# A nanobody on a metallo-beta-lactamase: reading an interface one side chain at a time

## The surface under the binder

Let's begin with the ground the binder covered. It was a mostly greasy strand and loop, with a methionine, a leucine, a proline and a phenylalanine exposed. Beside it lay a more polar rim that carried a histidine, a glutamine and two acidic residues. The target was metallo-beta-lactamase type 2, a bacterial enzyme that breaks down beta-lactam antibiotics. The binder was a nanobody, a single antibody domain with three variable loops, CDR1 to CDR3.

Target sequence: MELPNIMHPVAKLSTALAAALMLSGCMPGEIRPTIGQQMETGDQRFGDLVFRQLAPNVWQHTSYLDMPGFGAVASNGLIVRDGGRVLVVDTAWTDDQTAQILNWIKQEINLPVALAVVTHAHQDKMGGMDALHAAGIATYANALSNQLAPQEGMVAAQHSLTFAANGWVEPATAPNFGPLKVFYPGPGHTSDNITVGIDGTDIAFGGCLIKDSKAKSLGNLGDADTEHYAASARAFGAAFPKASMIVMSHSAPDSRAAITHTARMADKLR

Starting binder sequence: EVQLVESGGGLVQAGGSLRLSCVASGIAFRRVFMAWYRQPPGNERDWVATIPRGGTAFADSVKGRFTVSRDNAKNTLYLQMNSLEPEDTATYYCWDMLRKIWGQGTLVTVSS

Computed backbone of the complex, before any changes:
């Protein structure tokens, strides 16, 4: 731990930062620091993206879509080193941003990407599929996600995952996934949303299903299953009972309180 | 290649209405992220409306007067402009925020 810097409220130099005008061209409403996670000390800016190391072999990738009137919306996924190979969870918002993830992997890890798994058929999770395919990377999604992909404007993954009645992925559909433990918790944020635990770590990825422990809403519910959302959030928590770091699409990693808080908010949707 | 073509502009008296269309080709339109902008004569482009999944946002100057809709079967985004004012005079553009592609624009002139 570094010595507490006296200038930690150098955010108190907000007058100087505002006067710097470095981001004066920011979109209207850009002053909402809670629209997606903020950069922290130790984060790496790379091109248009931000990378954060969460564990010795696990990084979070963060990409941004500037939505006029809503601000910049962050979306997170994961990069996992498994011995001599790399596994990716979710694309960025776009093909260009996803290519930047691959460039970062080449620069910082320099190992081949063996596969990617994407967690549902929305732009922030599957928007970069062409970049993965152009790079020769095997791609996997819930069979339902692949079925929905055309109507959602997404390119389907090459391979479909299927799930047992208890929510765990059928092993034959997820060959050589190494530490990636894929679980379908039930419909919630969408009908097809899946989650991923990282075996050998304290990390579980809830994708867009899980919101942080201080979130004021469940976000976009346009495709949500409001009847089953709470049960699905709780099923995710039960599937990964040892995970103490919960990674999610639109907030910084959080404790298991993110799961409890999400489920309590979702209880109110019923 | 992705192309966006706006239409529906023209001359209208203050208080009148127009409906603009933006037809997209070369993309799967169903869940695209689009926005409307306008460029008044001699000025920079100003944001008008954003049509993301699940909601719509409008600039304060047009709230309550403008609405948006889409027809996915026709790959078309609409901007309904009501209670037009001379200050609404501009070339109107649709914008694909994912691919950063502008349409060619359609001119709206609101006479007093």
């Amino acid at each position: 731990m570094e010595l507490p810097n006296i200038m930690h409220p150098v955010a108190k130099l907000s007058t100087a930062l505002a006067a710097a005008l470095m981001l004066s061209g920011c979109m209207p409403g850009e002053i909402r620091p809670t629209i997606g996670q903020q950069m922290e000390t130790g984060d790496q800016r790379f091109g248009d993206l931000v990378f954060r190391q969460l564990a010795p072999n696990v990084w979070q990738h963060t990409s941004y879509l500037d939505m006029p009137g809503f601000g910049a919306v962050a979306s997170n996924g994961l990069i996992v080193r498994d011995g001599g190979r790399v596994l990716v969870v979710d694309t960025a918002w776009t093909d260009d941003q996803t290519a930047q993830i691959l460039n970062w992997i080449k620069q910082e890890i320099n190992l081949p990407v063996a596969l990617a798994v994407v967690t549902h058929a929305h732009q922030d999770k599957m928007g970069g599929m062409d970049a993965l395919h152009a790079a020769g990377i095997a791609t996997y999604a819930n069979a339902l996600s692949n079925q929905l992909a055309p109507q959602e404007g997404m390119v389907a993954a090459q391979h479909s995952l299927t799930f047992a009645a208890n929510g765990w992925v059928e092993p034959a559909t997820a060959p050589n996934f190494g530490p990636l433990k894929v679980f379908y918790p039930g419909p919630g944020h969408t009908s097809d949303n899946i989650t991923v635990g990282i075996d050998g770590t304290d990390i579980a990825f809830g994708g867009c299903l899980i919101k942080d422990s201080k979130a004021k809403s469940l976000g976009n519910l346009g495709d949500a299953d409001t009847e089953h959302y709470a049960a699905s959030a709780r099923a995710f928590g039960a599937a990964f009972p040892k995970a103490s770091m919960i990674v999610m699409s639109h907030s910084a990693p959080d404790s298991r309180a993110a799961i409890t808080h999400t489920a309590r908010m979702a209880d109110k949707l019923r | 290649e992705v192309q966006l073509v706006e239409s529906g502009g023209g001359l209208v008296q203050a208080g009148g209405s127009l409906r603009l269309s933006c037809v997209a080709s070369g993309i799967a339109f169903r869940r695209v992220f689009m926005a409307w902008y306008r460029q008044p004569p001699g000025n920079e482009r100003d944001w008008v409306a954003t049509i993301p999944r699940g909601g719509t946002a409008f600039a304060d100057s047009v709230k309550g007067r403008f609405t948006v809709s889409r027809d996915n079967a026709k790959n078309t985004l609409y901007l309904q402009m009501n209670s037009l004012e001379p200050e609404d005079t501009a070339t109107y553009y649709c914008w694909d925020m994912l691919r950063k592609i502008w349409g060619q624009g359609t001119l709206v002139t609101v006479s007093s």

Residues were numbered simply by counting along each chain. Every structure and every verdict in this talk came from a structure prediction model; nothing was tested at the bench.

In the starting model, the binder's F33, M97 and L98 lay against the greasy strand, around the target's L65 and M67. Its T50, P52 and A57 sat near the target's F70, while framework residues Y37 and W47 covered the target's P68. On the polar side, the binder's R31 and R53 paired with the target's acidic E152 and D223. Each variant was compared with the parent sequence, meaning the best design up to that moment.

## CDR3 against the greasy strand

The first variant carried L to N at position 98, in CDR3. With this change introduced, the predicted verdict for binding was impairment, and a large one. In the parent sequence, L98 had nestled against the target's L65, T94 and Q123. With asparagine there, the model could not settle on a trustworthy placement, so there were no new contacts to read. A likely reason is that a polar side chain is a poor substitute for a greasy one beside L65. The parent sequence stayed as it was.

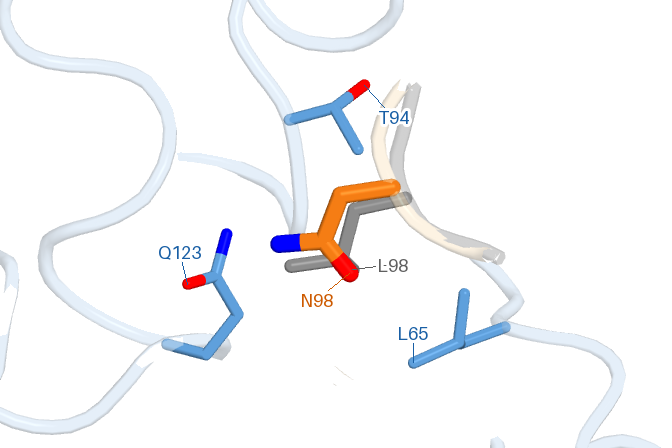
L to N at position 98, laid onto the earlier design's pose, with the old side chain in gray, the new one in orange and target residues L65, T94 and Q123 in blue. These views use one predicted model apiece and draw its polar contacts as dashes; the text goes by what most predictions agree on, which may be fewer bonds.

## CDR2 and CDR1 around P68 and M67

Next came T to M at position 50, at the start of CDR2. The binder bearing it was predicted to perform about like the parent sequence. T50's side chain had made a hydrogen bond to the backbone of the target's P68 and had rested on F70. M50 gave up both and lay against the target's M67 and P68 instead, while the binder shifted and A57 let go of F70. Perhaps the new greasy contacts made up for the lost hydrogen bond. The change was not kept.

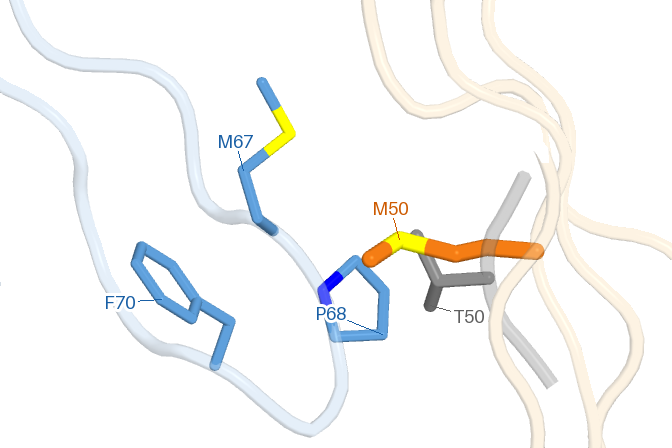
T to M at position 50, with target residues M67, P68 and F70 drawn.

The same position then took T to L. This variant's affinity for the target was estimated to be far lower than the parent's. The model found no placement it could trust, so we cannot say what L50 touched. Leucine, like methionine, cannot make threonine's side-chain hydrogen bond, yet the two fared very differently. Losing that bond is therefore not a full explanation, and the contacts offer no other. Threonine stayed.

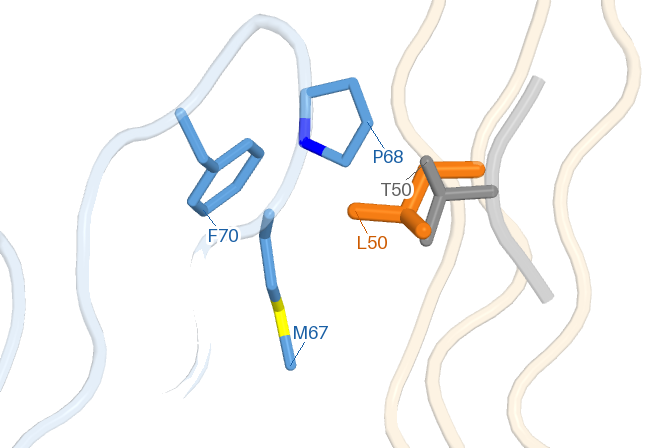
T to L at position 50, with target residues M67, P68 and F70 drawn.

Over in CDR1, the change was F to Y at position 33. On the binder, this put predicted binding up, by a plain margin. F33 had sat among the target's L65, M67, W93 and Q123, and Y33 touched the same four. The binder shifted a little: T50 gained a contact with P68, and R31 lost its salt bridge with E152. Tyrosine keeps the aromatic ring and adds a polar hydroxyl, which may suit a site that is part greasy and part polar. Y33 was carried forward into the new parent sequence.

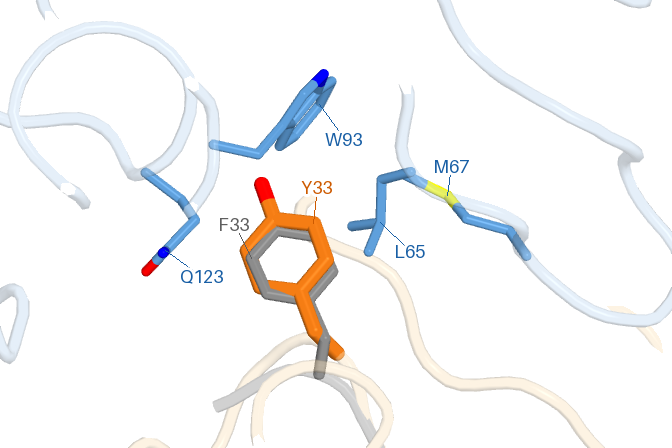
F to Y at position 33, with target residues L65, M67, W93 and Q123 drawn.

Position 50 came round again, now T to W on the Y33 background. Predicted affinity went down, and far down. T50 had been holding P68's backbone through its hydrogen bond while touching P68 and F70. For W50, the model offered no reliable pose. Tryptophan is much bulkier than threonine, so crowding is a reasonable guess, though only a guess without a pose to inspect. The parent sequence kept T50.

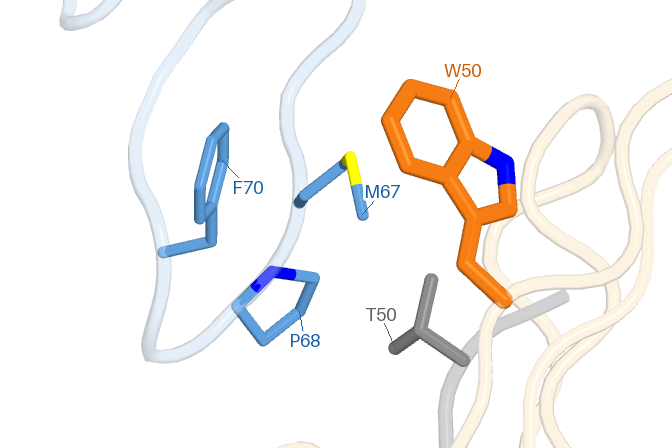
T to W at position 50, with target residues M67, P68 and F70 drawn.

Two residues along CDR2, the change was P to T at position 52. Its predicted consequence for complex formation with the target was a gain, again a plain one. P52 had touched only F70 on the target; T52 touched both F70 and M67. The binder shifted, and T50 gave up its packing against P68 but kept its hydrogen bond there. The added contact with M67 may have helped. T52 joined Y33 in the parent sequence.

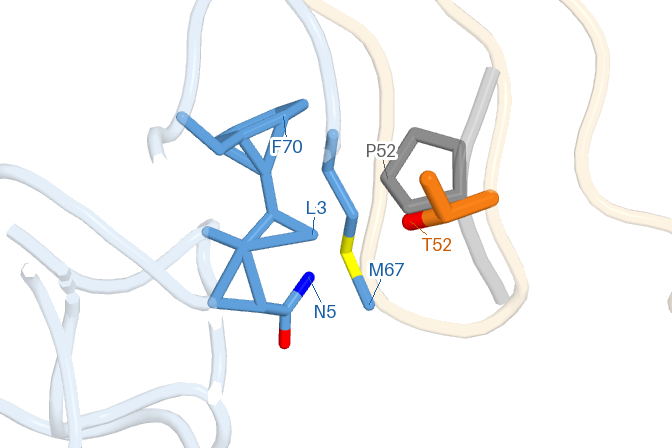
P to T at position 52, with the old binder laid onto the new pose and target residues L3, N5, M67 and F70 drawn.

Back at position 50, the change was T to Y. If this was introduced, the model expected a severe impairment of binding. Y50 lost the hydrogen bond to P68's backbone and the contact with F70, and leaned on the target's M67 and P68 instead. The disturbance spread: R30 left Q151, Y33 left M67, and A57 left F70. Those are the same two partners M50 had found, so the partners alone don't decide the matter. Tyrosine's larger, rigid ring may have forced the wider rearrangement. T50 remained.

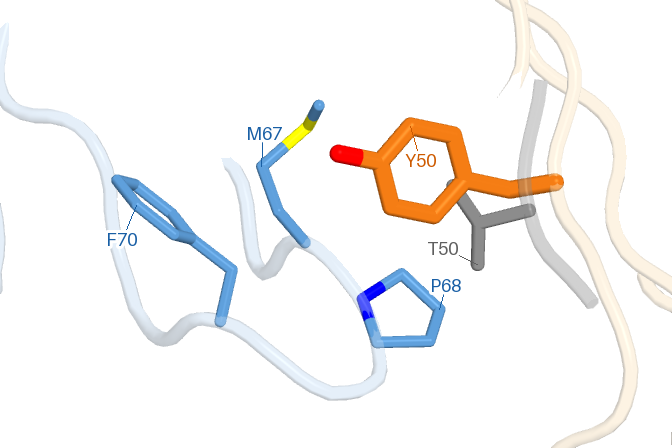
T to Y at position 50, with target residues M67, P68 and F70 drawn.

## CDR1 facing L65 and W93

Now Y33 itself was changed, from Y to V. The binder bearing V33 was predicted to fall far behind the parent sequence. Valine still met the target's L65 and M67, but it no longer reached W93 or Q123. The binder also shifted, and Y37 lost P68 while L98 lost L65. Valine is greasy but small and has no ring, so it probably filled this spot poorly. Y33 was retained.

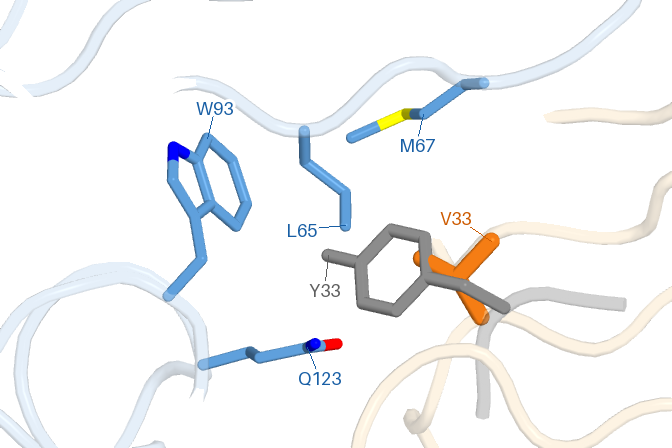
Y to V at position 33, with target residues L65, M67, W93 and Q123 drawn.

The same residue then went from Y to E. This variant's affinity was estimated to be far lower than that of the parent sequence. Only a faint touch on M67 was left of the four contacts Y33 had made. Elsewhere, A28 reached the target's Q151 and R99's side chain bonded to the backbone of G153, but Y37 lost P68 and L98 lost L65. A charged side chain without a ring is a poor match for L65, M67 and W93, which probably outweighed the new contacts. Y33 held its place.

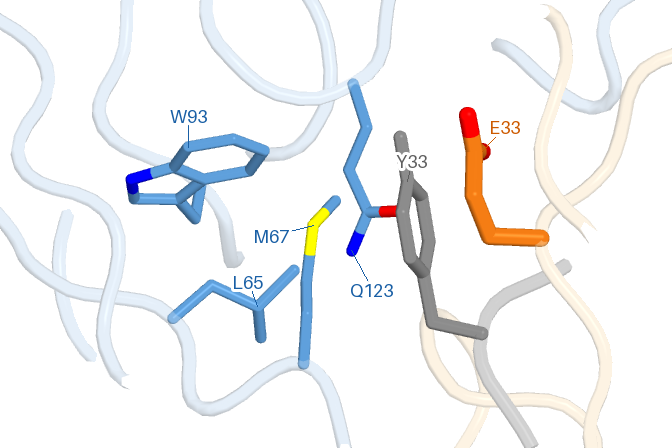
Y to E at position 33, with target residues L65, M67, W93 and Q123 drawn.

## The middle and far end of CDR2

Further into CDR2, the change was G to M at position 54. On the binder, it left predicted binding roughly flat. G54 had only brushed the target's N220. M54 lay against I35, M67 and F70, and the binder's M97 picked up L65. That looks like a richer interface, yet the prediction gave it no credit, and the contacts don't tell us why. Glycine stayed.

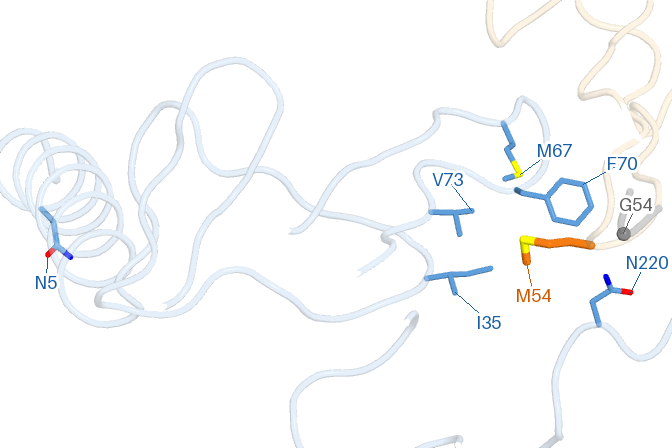
G to M at position 54, with target residues N5, I35, M67, F70, V73 and N220 drawn.

Next door, the change was R to L at position 53. Predicted affinity stayed about the same. In the parent sequence, R53 rested on the target's H122 and formed a salt bridge with D223. L53 kept H122 but, having no charge, lost the bridge; M97 gained L65. It seems that this salt bridge counted for little in the prediction. R53 was left in place.

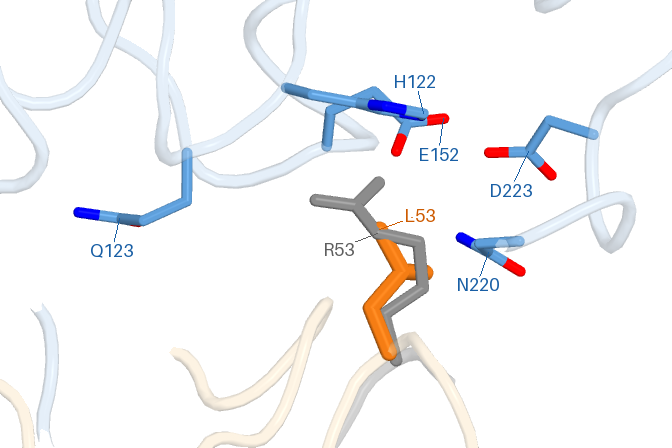
R to L at position 53, with target residues H122, Q123, E152, N220 and D223 drawn.

At position 57, the change was A to G. Its predicted consequence for complex formation was no real difference. A57 had touched G69 and F70, whereas G57 only grazed F70, and the binder's A35 gained P68. Alanine's side chain is a single methyl group, so there was probably little to lose. A57 stayed.

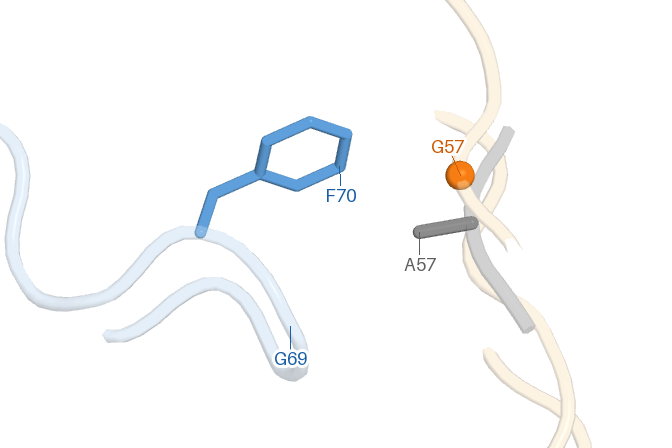
A to G at position 57, with target residues G69 and F70 drawn.

Position 54 returned, this time with G to F. Introducing it was expected to bring no clear change in binding. From G54's faint touch on N220, the binder went to an aromatic ring against the target's M67, V73 and W93. The pose shifted, and M97 gained L65. As with methionine here, a larger greasy side chain found partners without a predicted benefit, and the contacts leave that unexplained. G54 was kept.

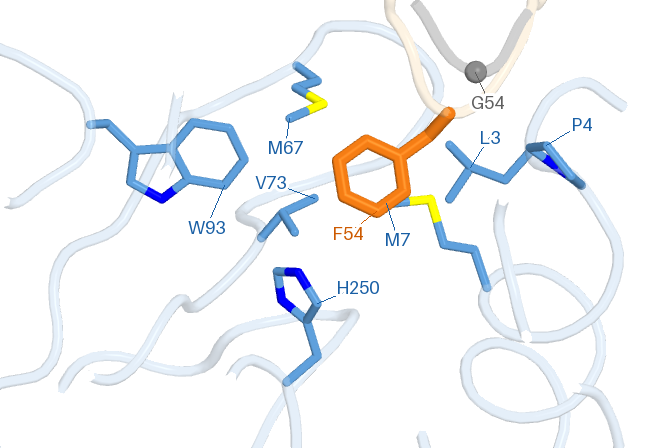
G to F at position 54, with target residues L3, P4, M7, M67, V73, W93 and H250 drawn.

At position 52, the threonine gained earlier became tyrosine, T to Y. The binder bearing Y52 was predicted to do worse than the parent sequence, plainly though not drastically. Y52 kept M67 and F70 and added the target's L3, but the whole pose moved. The contact list alone would not have predicted a loss. Tyrosine's extra bulk may have cost more than the added contact returned. T52 remained.

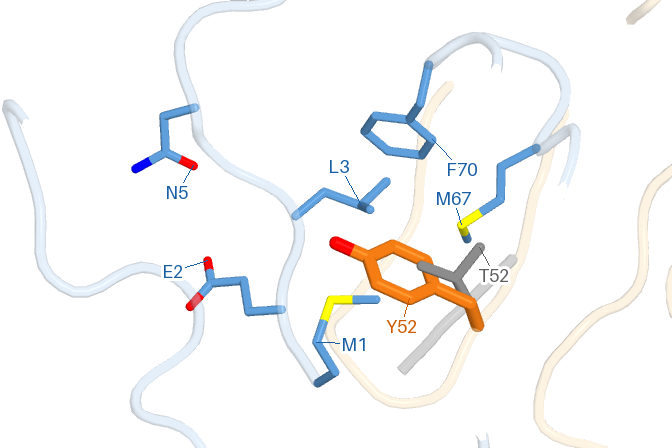
T to Y at position 52, with target residues M1, E2, L3, N5, M67 and F70 drawn.

## CDR3 and CDR2 once more

In CDR3, the change was M to L at position 97. The variant's affinity was estimated to be close to that of the parent sequence. Both side chains lay against the target's M67 and P68. The pose shifted, with T50 gaining P68 and Y37 losing it. Methionine and leucine are both greasy and similar in size, which fits a near-even result. M97 stayed.

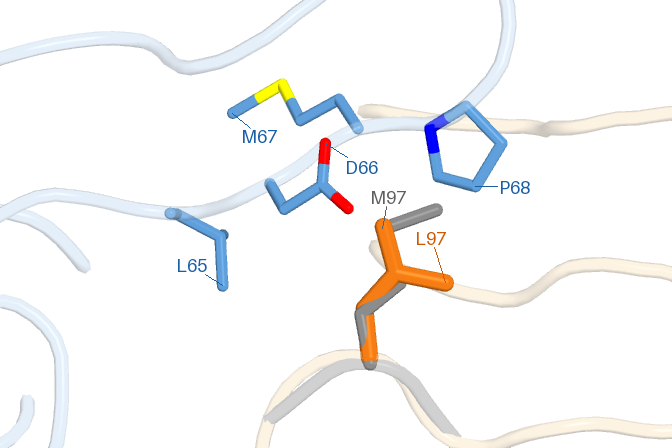
M to L at position 97, with target residues L65, D66, M67 and P68 drawn.

At position 53, the change was R to K. On the binder, predicted binding was about level with the parent sequence. K53 kept H122 and the salt bridge with D223, and added one with E152 as the pose shifted. Lysine preserves the positive charge, but the extra bridge brought no visible advantage, much as losing a bridge had cost little with leucine. R53 was kept.

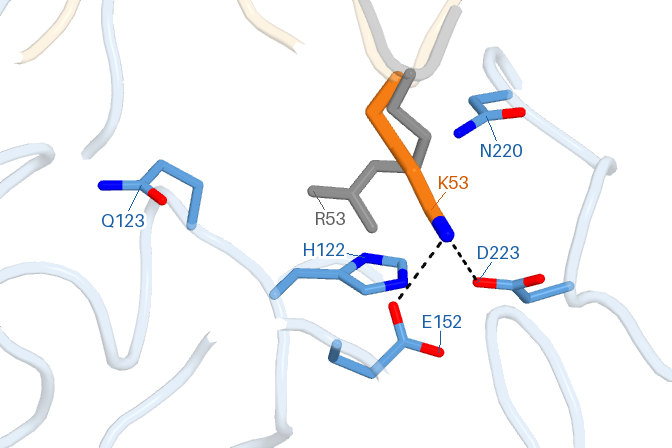
R to K at position 53, with target residues H122, Q123, E152, N220 and D223 drawn.

The next change was T to I at position 50. Predicted affinity went down sharply. I50 kept F70 and added M67, but it lost the hydrogen bond to P68's backbone, and the pose shifted. Isoleucine is branched like threonine but has no polar group, so the missing bond may have mattered here, even though methionine had coped without it in the original background. T50 stayed.

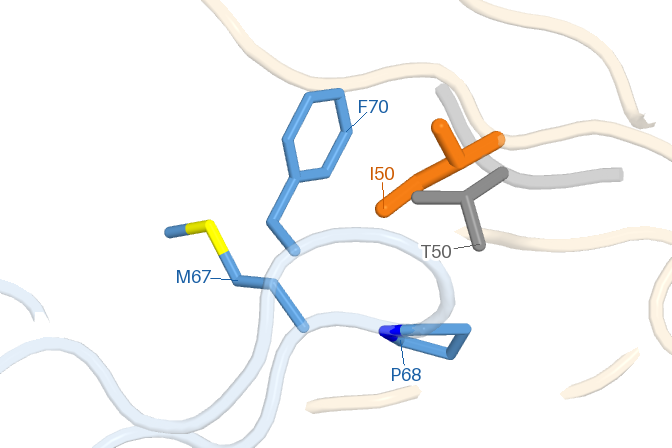
T to I at position 50, with target residues M67, P68 and F70 drawn.

## The design that came through

The best design therefore carried two changes from the start, F to Y at position 33 and P to T at position 52. Together they were predicted to bind far better than the starting binder, in a pose the model held with confidence.

Final binder sequence: EVQLVESGGGLVQAGGSLRLSCVASGIAFRRVYMAWYRQPPGNERDWVATITRGGTAFADSVKGRFTVSRDNAKNTLYLQMNSLEPEDTATYYCWDMLRKIWGQGTLVTVSS

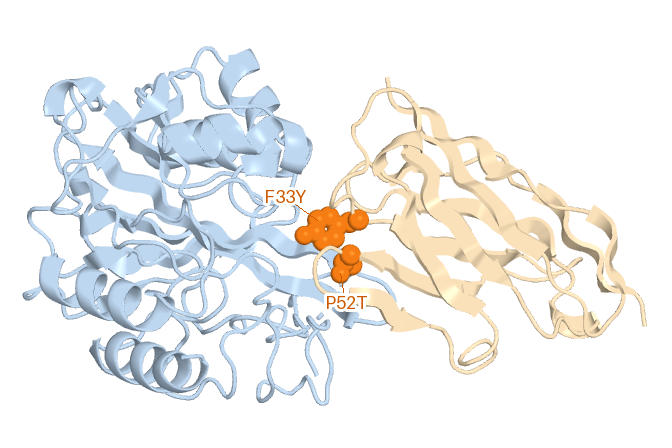
The whole final complex, with the target in pale blue, the binder in pale orange and the side chains that differ from the start shown as orange spheres.

## What this target wants from a binder

The predictions favored an aromatic side chain at binder position 33, facing the target's L65, M67, W93 and Q123. Tyrosine did better than phenylalanine, while small valine and charged glutamate both did badly. At position 98, the one test favored greasy leucine over polar asparagine. At position 97, either methionine or leucine would serve against M67 and P68.

Position 50 favored threonine, whose side chain bonded to P68's backbone. Leucine, isoleucine, tyrosine and tryptophan were all strongly disfavored there. Methionine was level, but only in the original background, so the hydrogen bond can't be called essential. At position 52, threonine was favored over both proline and the bulkier tyrosine.

Positions 53, 54 and 57 were tolerant of the changes tried. The salt bridges from position 53 looked dispensable, and filling in at G54 brought no expected gain. The predictions would favor leaving these alone, protecting positions 33, 50 and 98, and avoiding polar or charged side chains against the greasy strand and bulky ones at the start of CDR2. They also counsel caution about tallying contacts: several variants gained some and were expected to bind no better.